# Side-chain edits at the interface between an antibody Fv and tRNA 2-thiouridine synthesizing protein A

## The starting design and its pose

The starting design was an antibody Fv, made of one heavy-chain and one light-chain variable domain, modelled against bacterial tRNA 2-thiouridine synthesizing protein A. All structures and changes in binding described here were computed, and none was measured.

Target sequence: MKHFLDITRETCPMTFVKVKLKLAQINKGEQLEVLLNEGEPLENVPRSCEEQGFKVLSNEPTDEEGKHMLVIEK

Starting Fv: VH: EVQLQQSGPELVKPGASVKISCKASGYISKYAMMNWVKQSPEKSLEWIGEMLLEEEYITYNQNFKAKATLTVDQSSSTAYMQLKSLTSEDSAVYYCARMVLRRVGGNYYSMDVWGTGTTVTVSS VL: DIQMTQSPASLSASVGATVTITCRTSENINNKLAWYQQRQGKSPQLLVYAASNLEDGVPSRFSGSGSGTQYSLKINSLQSEDVARYYCQHSYRFPDTFGGGTQLEIK

Structure prediction before any mutation:
């Protein structure tokens, strides 16, 4: 099952906080797509996810300049 | 077609609380969020906050965190906003509005459906 | 917070005229801008999203344009039913903010 979260309107520290809250609401083995901005979120969110034991499955630029789609497995 | 029917006008005394309802009829996509907006008597608009009808994912404008509480009853597709410790500065028309995500070469949000409005008058 | 400076605050024009309302933002909002119309005693209605996309059902005499920090709403061939208050709004990052509004009248 694949879930979606847009954090492009958030700023630090709420970027990873909201990702973590969303991951807590989904089941193990489910995936979360995260739309995020380049810069601090792109540097911090994937690293913080891996540090907490989540798998980062992909991290791709999108059609919108300055935005990435991150896929995380719980 | 989505319509947002709000509860009727409120005349209340200072210090009271009021709970405004916003009932959605029709289809609500999983990307839509319910927003709340205050319109002052001077016609300025202020964004209060945003929530999903399906979850506890709420973002408040910091100016309203101590004033407003957003909730939802998913079974009735009804969003609520409670305003507490009312003063004359809270006298306004309050709108709910559906915020939708459109993907047109990027991700764009807009309030495409607005509720009927609820006038709150705080008397002295 | 992102400041939205809307101008003019009010304007008056004849039926058939072309009018332009501007919205200037304190930082680049990447076309994350919408325009709303509010007729007297009614709820706001969406006119334009993503800076330039006309919402379904809105007359083609309305158009949005701009980028970066400067955006405009243009009304060609002004009609009496266009008497309303107009607002710009960004959704680039929280909190969303609105312009101060523009009151349009027919002279």
């Amino acid at each position: 099952m694949k879930h979606f979260l847009d954090i492009t309107r958030e700023t630090c520290p709420m970027t990873f906080v909201k990702v973590k809250l969303k991951l807590a609401q989904i089941n193990k083995g489910e995936q979360l797509e995260v739309l995020l901005n380049e810069g601090e979120p792109l540097e911090n969110v994937p690293r913080s996810c891996e540090e907490q034991g989540f798998k980062v499955l992909s991290n791709e630029p999108t059609d919108e300049e300055g935005k990435h789609m991150l896929v995380i497995e719980k | 077609e989505v319509q947002l029917q709000q509860s009727g006008p409120e005349l209340v005394k200072p210090g009271a609380s009021v709970k405004i309802s916003c009932k959605a009829s029709g289809y609500i996509s999983k990307y839509a969020m319910m927003n709340w907006v205050k319109q002052s008597p001077e016609k300025s608009l202020e964004w209060i906050g945003e929530m999903l009808l399906e979850e506890e994912y709420i973002t408040y404008n910091q100016n309203f965190k101590a004033k407003a509480t957003l909730t939802v009853d998913q079974s009735s597709s009804t969003a609520y906003m409670q305003l507490k410790s009312l003063t004359s500065e809270d006298s306004a028309v309050y709108y709910c509005a559906r915020m939708v995500l459109r993907r047109v070469g990027g991700n764009y949000y807009s309030m495409d459906v607005w509720g009927t409005g609820t006038t709150v008058t705080v008397s002295s | 917070d992102i400041q939205m400076t809307q101008s003019p605050a009010s304007l008056s024009a004849s039926v058939g005229a072309t009018v332009t309302i501007t919205c200037r933002t304190s930082e680049n909002i990447n076309n994350k801008l919408a325009w709303y119309q509010q007729r007297q005693g009614k709820s706001p209605q969406l006119l334009v999203y993503a800076a330039s996309n006309l919402e379904d059902g809105v007359p083609s005499r309305f158009s949005g344009s701009g980028s970066g920090t400067q955006y405009s709403l243009k009304i060609n061939s002004l009609q009496s039913e266009d008497v309303a208050r107009y607002y710009c709004q960004h959704s680039y990052r929280f909190p969303d903010t609105f312009g101060g509004g523009t009151q349009l009248e027919i002279k």

Residues were numbered sequentially along each chain, without an antibody numbering scheme. The Fv gathered several side chains around R9, in a loop of the target. Heavy-chain E50 formed a salt bridge with this arginine, while heavy-chain Y109 and light-chain R93 and F94 lay against it. F94 also touched target E10 and shared a backbone hydrogen bond with R9, and Y109 rested on and hydrogen-bonded to target D6.

To one side, in CDR-H2, heavy-chain Y57 lay against target L5 and the helix residue K18, and heavy-chain T59 hydrogen-bonded to that lysine. Heavy-chain Y31 covered target F4. Heavy-chain N107, in CDR-H3, met the target's strand residue L35 and made a backbone hydrogen bond to its loop residue E64, which also paired with light-chain K32.

Each mutant was made from the running best, initially this design, and compared with it.

## Heavy-chain Y57E

Heavy-chain Y57E left computed binding about level. The glutamate gave up the tyrosine's contact with target L5, but stayed against K18 and formed a salt bridge with it. The new charge pair may simply have offset the lost aromatic surface. The starting design remained the running best.

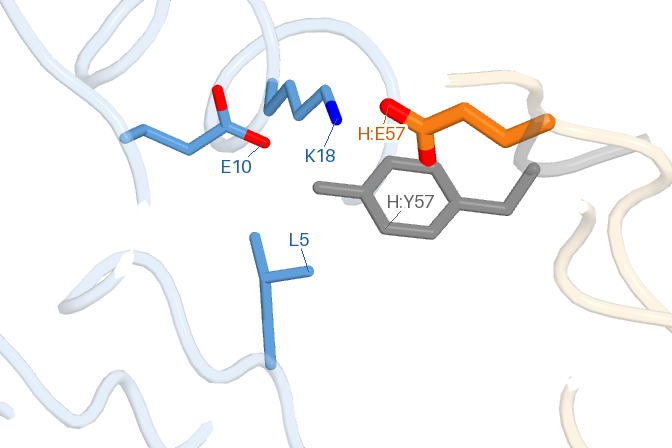
Heavy-chain Y57E is shown near L5, E10 and K18, with the old side chain in gray, the new one in orange and the target's residues in blue. Here and below, any dashes link polar atoms that lie close in one sampled model; the text goes by what most predictions agree on, which may be fewer bonds.

## Heavy-chain Y57K and light-chain F94W

The double mutant, heavy-chain Y57K with light-chain F94W, scored below the starting design. It could not be placed reliably on the target, so its contacts were unknown. A lysine at 57 might have been repelled by target K18, and a tryptophan in CDR-L3 might have crowded the place that F94 occupied beside R9 and E10. The two effects could not be separated, and both edits were dropped.

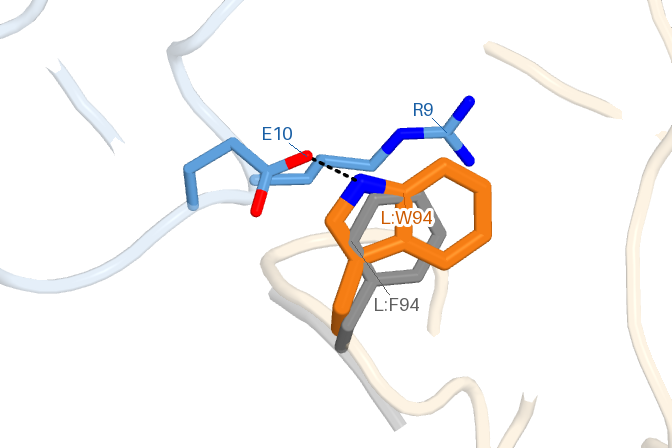
Light-chain F94W is shown with target R9 and E10.

## Heavy-chain G105N

With heavy-chain G105N, predicted affinity was essentially unchanged. The CDR-H3 glycine had made no steady contact, and the asparagine only grazed target D63. There appeared to be room for a side chain but little for it to do, and the edit was not kept.

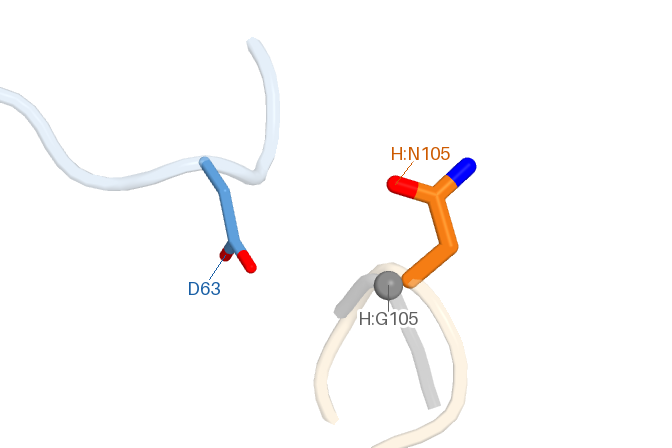
Heavy-chain G105N is shown beside target D63.

## Heavy-chain E55D and light-chain N53R

Combining heavy-chain E55D with light-chain N53R raised computed binding. In CDR-H2, E55 had only brushed target Q25, whereas the shorter aspartate formed a salt bridge with K22 on the same helix. Heavy-chain E54 now paired with K22 as well, although heavy-chain T59 lost its hydrogen bond to K18.

Light-chain position 53, in CDR-L2, had no steady target contact before or after. The two carboxylates around K22 offered the more visible explanation, but neither edit was tested alone. Both were carried forward in the new running best.

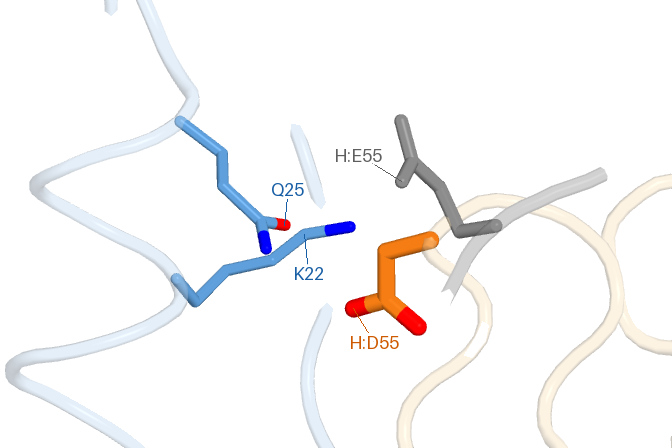
Heavy-chain E55D is shown with target K22 and Q25.

## Heavy-chain N107H

Heavy-chain N107H ranked higher than the running best. Like the asparagine, the histidine lay against target L35 and made the backbone hydrogen bond to E64, so the contacts alone did not explain the gain. A flat ring may have covered the nonpolar leucine better than a small amide did. H107 was retained.

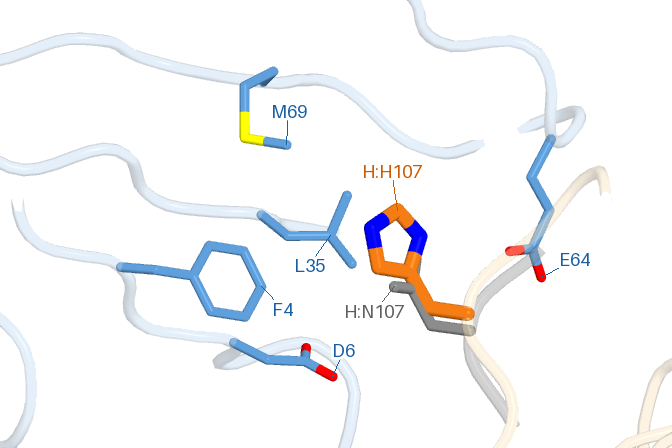
Heavy-chain N107H is shown among target F4, D6, L35, E64 and M69.

## Light-chain S91I

Light-chain S91I made no appreciable difference to predicted affinity. Serine and isoleucine alike made only glancing contact with target R9 from CDR-L3. Nearby, light-chain D96 gained a salt bridge to R9, perhaps worth little because heavy-chain E50 already supplied a counter-charge. The running best kept its serine.

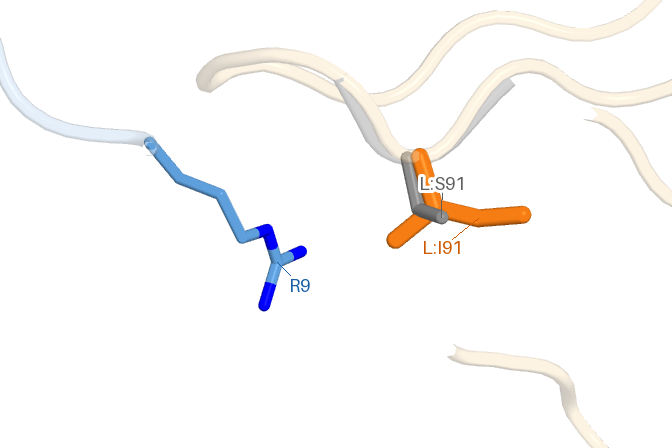
Light-chain S91I is shown next to target R9.

## Heavy-chain E50A

Predicted affinity fell steeply with heavy-chain E50A. Alanine removed the carboxylate that had paired with target R9, and the mutant had no dependable pose. An arginine enclosed by other side chains is costly to strip of water unless an acid compensates its charge, which suggested that E50 helped anchor the complex. The glutamate stayed.

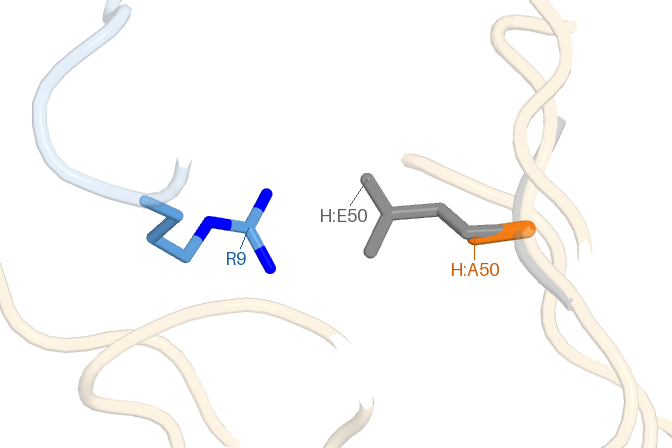
Heavy-chain E50A is shown with target R9, the mutant being laid onto the earlier design's pose.

## Heavy-chain Y57N

Heavy-chain Y57N was expected to enhance affinity. In the running best, the tyrosine had rested against target K18 and L21. The asparagine let go of L21 but stayed against K18 and hydrogen-bonded to it, and heavy-chain T59 recovered its own bond to that lysine. Light-chain R93 also moved from target R9 to T11.

A compact amide may have allowed both hydrogen bonds to reach K18. Polarity alone seemed insufficient, since glutamate had brought no gain, albeit in an earlier background. This mutant became the running best.

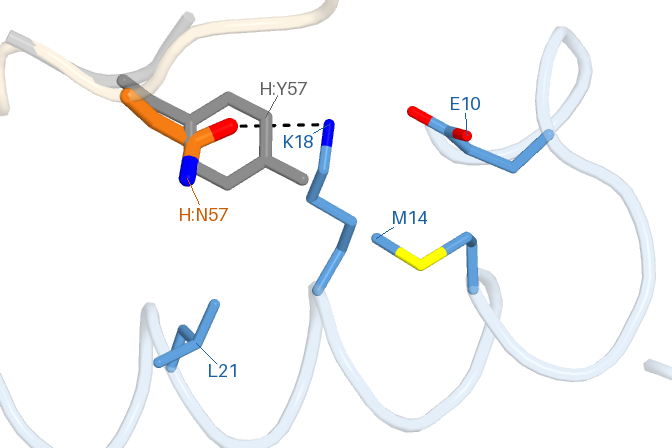
Heavy-chain Y57N is shown with target E10, M14, K18 and L21.

## Heavy-chain M33Q/N57Q/H107Y and light-chain S91I

The mutant carrying heavy-chain M33Q/N57Q/H107Y and light-chain S91I scored above the running best. Y107 preserved the L35 contact and the backbone bond to E64, and extended across target T62 and M69. Q57 gave up the asparagine's hold on K18 and only skimmed L21, K22 and Q25, so a direct bond from 57 to K18 was apparently dispensable.

Heavy-chain position 33, in CDR-H1, and light-chain position 91 remained at the fringe of target R9. The salt bridge from light-chain D96 to R9 reappeared, and light-chain R93 left T11. The tyrosine's wider reach was a plausible source of the gain, though the comparison did not isolate it. All four edits were carried forward.

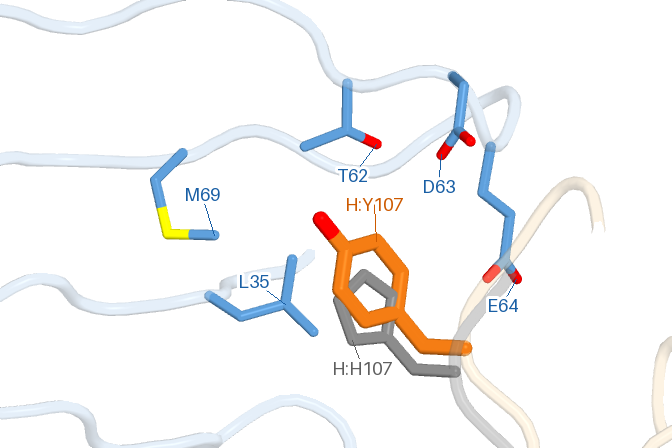
Heavy-chain H107Y is shown with target L35, T62, D63, E64 and M69.

## Heavy-chain D55L

Computed binding went down with heavy-chain D55L. The leucine lay against target K22 and Q25 but could not replace the aspartate's salt bridge. Nonpolar contact seemed a poor substitute for charge pairing on this polar part of the helix, and D55 was kept.

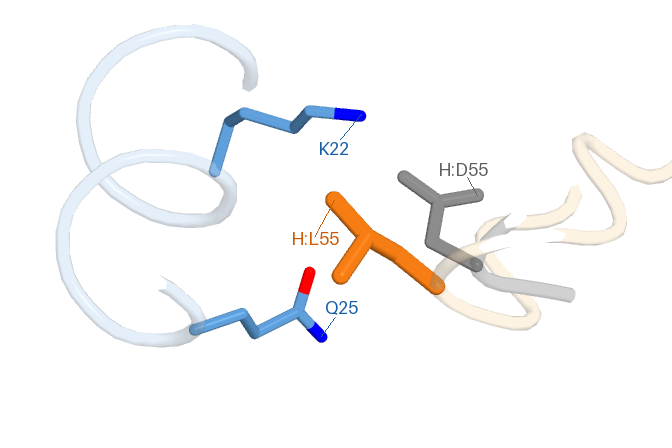
Heavy-chain D55L is shown against target K22 and Q25.

## Heavy-chain Q57Y/G106S/Y107G and light-chain K32Y

Heavy-chain Q57Y/G106S/Y107G together with light-chain K32Y ranked far lower than the running best. The pose shifted, and G107 lost the contacts with target T62 and M69 and the backbone bond to E64, only grazing D6, T8 and L35. S106 brushed L35, E64 and K67, where glycine had brushed D63 and E64, and Y57 returned to K18 and L21.

In CDR-L1, Y32 hydrogen-bonded to target K67, relieving a close approach of two positive charges but sacrificing the salt bridge to E64. Heavy-chain E54 also lost K22. New heavy-chain contacts, from K30 to the backbone of target K2, Y31 to F4 and R103 to E64, did not compensate. No single edit could be blamed, and all were discarded.

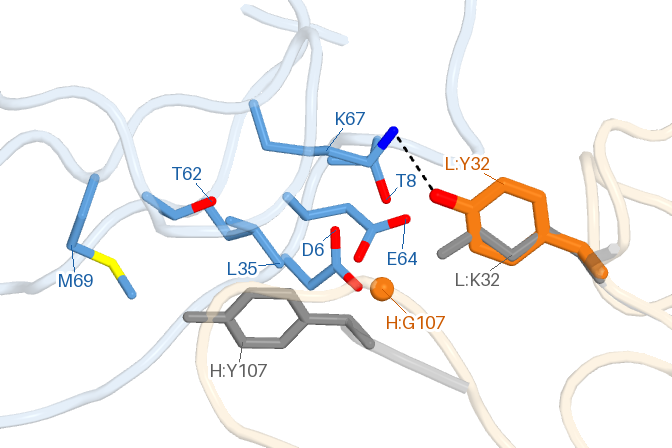
Heavy-chain Y107G and light-chain K32Y are shown with target D6, T8, L35, T62, E64, K67 and M69.

## Heavy-chain Y107L

On its own, heavy-chain Y107L sharply decreased predicted affinity. Leucine kept the contact with target L35 and the backbone bond to E64, but did not reach T62 or M69, and heavy-chain Y109 no longer rested against D6. Hydrophobicity was therefore not enough. Together with the earlier gain from histidine, this suggested a preference for a broad, flat ring. The tyrosine was retained.

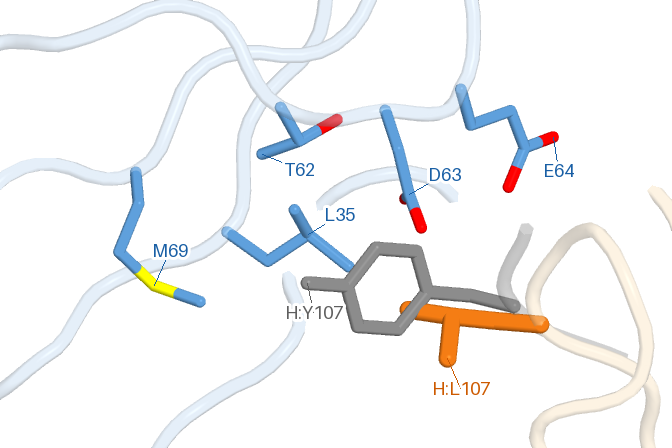
Heavy-chain Y107L is shown with target L35, T62, D63, E64 and M69.

## Heavy-chain E54R

The charge reversal heavy-chain E54R was expected to reduce affinity greatly. The salt bridge to target K22 was lost, and the Fv took a different pose, with the arginine against target F4 and paired with E33. A positive charge facing K22 probably disfavored the original arrangement, and the new contacts did not make up for it. The edit was rejected.

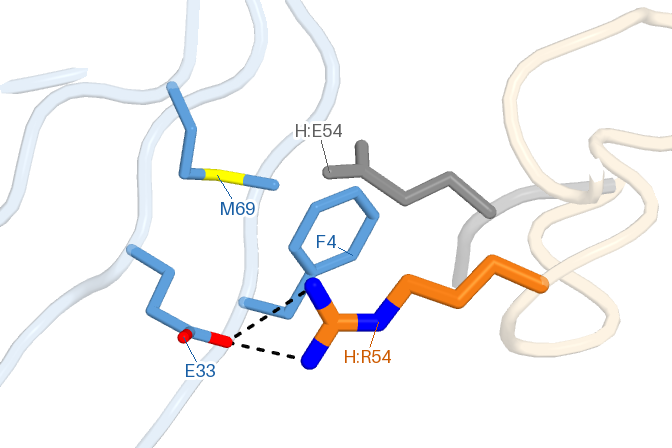
Heavy-chain E54R is shown with target F4, E33 and M69, the old binder being laid onto the new pose.

## Heavy-chain G105V

Heavy-chain G105V scored about the same as the running best. Valine made fuller contact with target D63 than glycine had, and heavy-chain G106 gained a backbone hydrogen bond to that residue. As with asparagine, approaching this loop aspartate appeared to offer little, and the glycine remained.

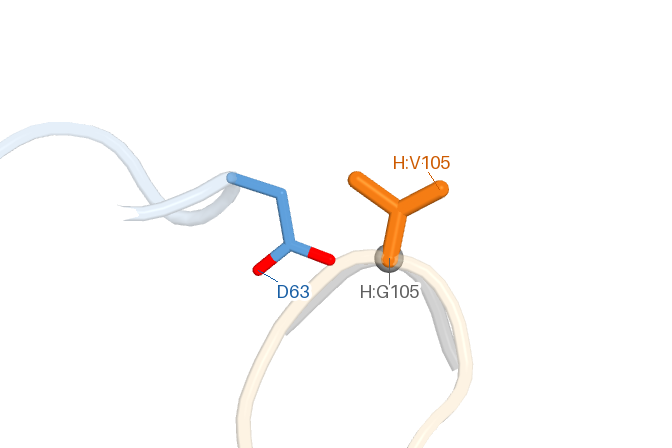
Heavy-chain G105V is shown beside target D63.

## Heavy-chain D55G

Predicted affinity decreased with heavy-chain D55G. Glycine made no steady target contact, and a new contact between heavy-chain E56 and target Q25 did not compensate. Leucine and glycine, very different in size, had both removed the salt bridge to K22, pointing to the carboxylate as the useful feature. The aspartate was preserved.

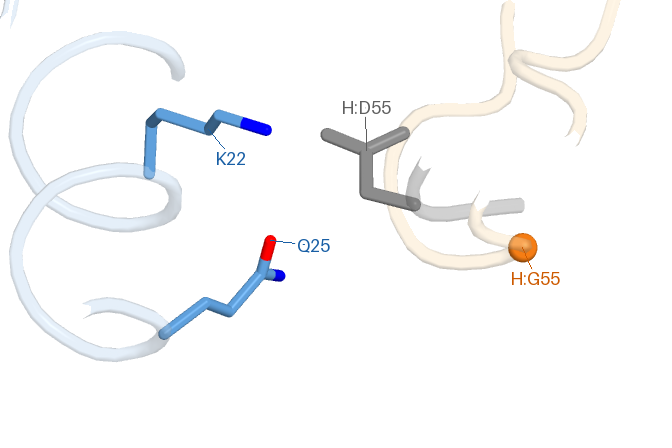
Heavy-chain D55G is shown with target K22 and Q25.

## The final design and what the target favored

The best design overall was the mutant that introduced heavy-chain M33Q/N57Q/H107Y and light-chain S91I. Relative to the start, it carried heavy-chain M33Q/E55D/Y57Q/N107Y and light-chain N53R/S91I. It ranked far higher than the starting design, and its interface was predicted with confidence.

Final Fv: VH: EVQLQQSGPELVKPGASVKISCKASGYISKYAQMNWVKQSPEKSLEWIGEMLLEDEQITYNQNFKAKATLTVDQSSSTAYMQLKSLTSEDSAVYYCARMVLRRVGGYYYSMDVWGTGTTVTVSS VL: DIQMTQSPASLSASVGATVTITCRTSENINNKLAWYQQRQGKSPQLLVYAASRLEDGVPSRFSGSGSGTQYSLKINSLQSEDVARYYCQHIYRFPDTFGGGTQLEIK

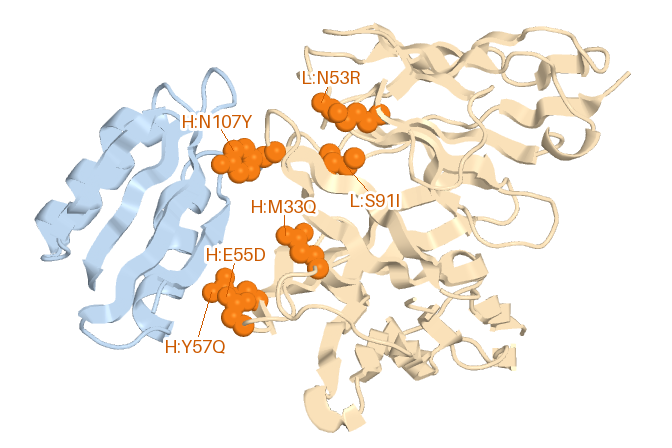
The whole final complex is shown with the target in pale blue, the binder in pale orange and the side chains that differ from the start as orange spheres.

The predictions favored three anchoring sites. At target R9, they called for an acid at heavy-chain 50, accompanied in the final model by light-chain D96 and by close contact from heavy-chain Y109 and light-chain R93 and F94. At target K22, they favored acids at heavy-chain 54 and 55. Over target L35, T62 and M69, they favored an aromatic ring at heavy-chain 107, with tyrosine reaching all three.

Around these sites, an amide suited heavy-chain 57, while heavy-chain T59 bonded to target K18, heavy-chain L101 covered F4 and light-chain K32 paired with E64. Side chains added at heavy-chain 105, or a lone change to isoleucine at light-chain 91, offered little. The changes to avoid, on these predictions, were removing or reversing the acids facing R9 and K22, and replacing the ring at heavy-chain 107 with a smaller aliphatic side chain.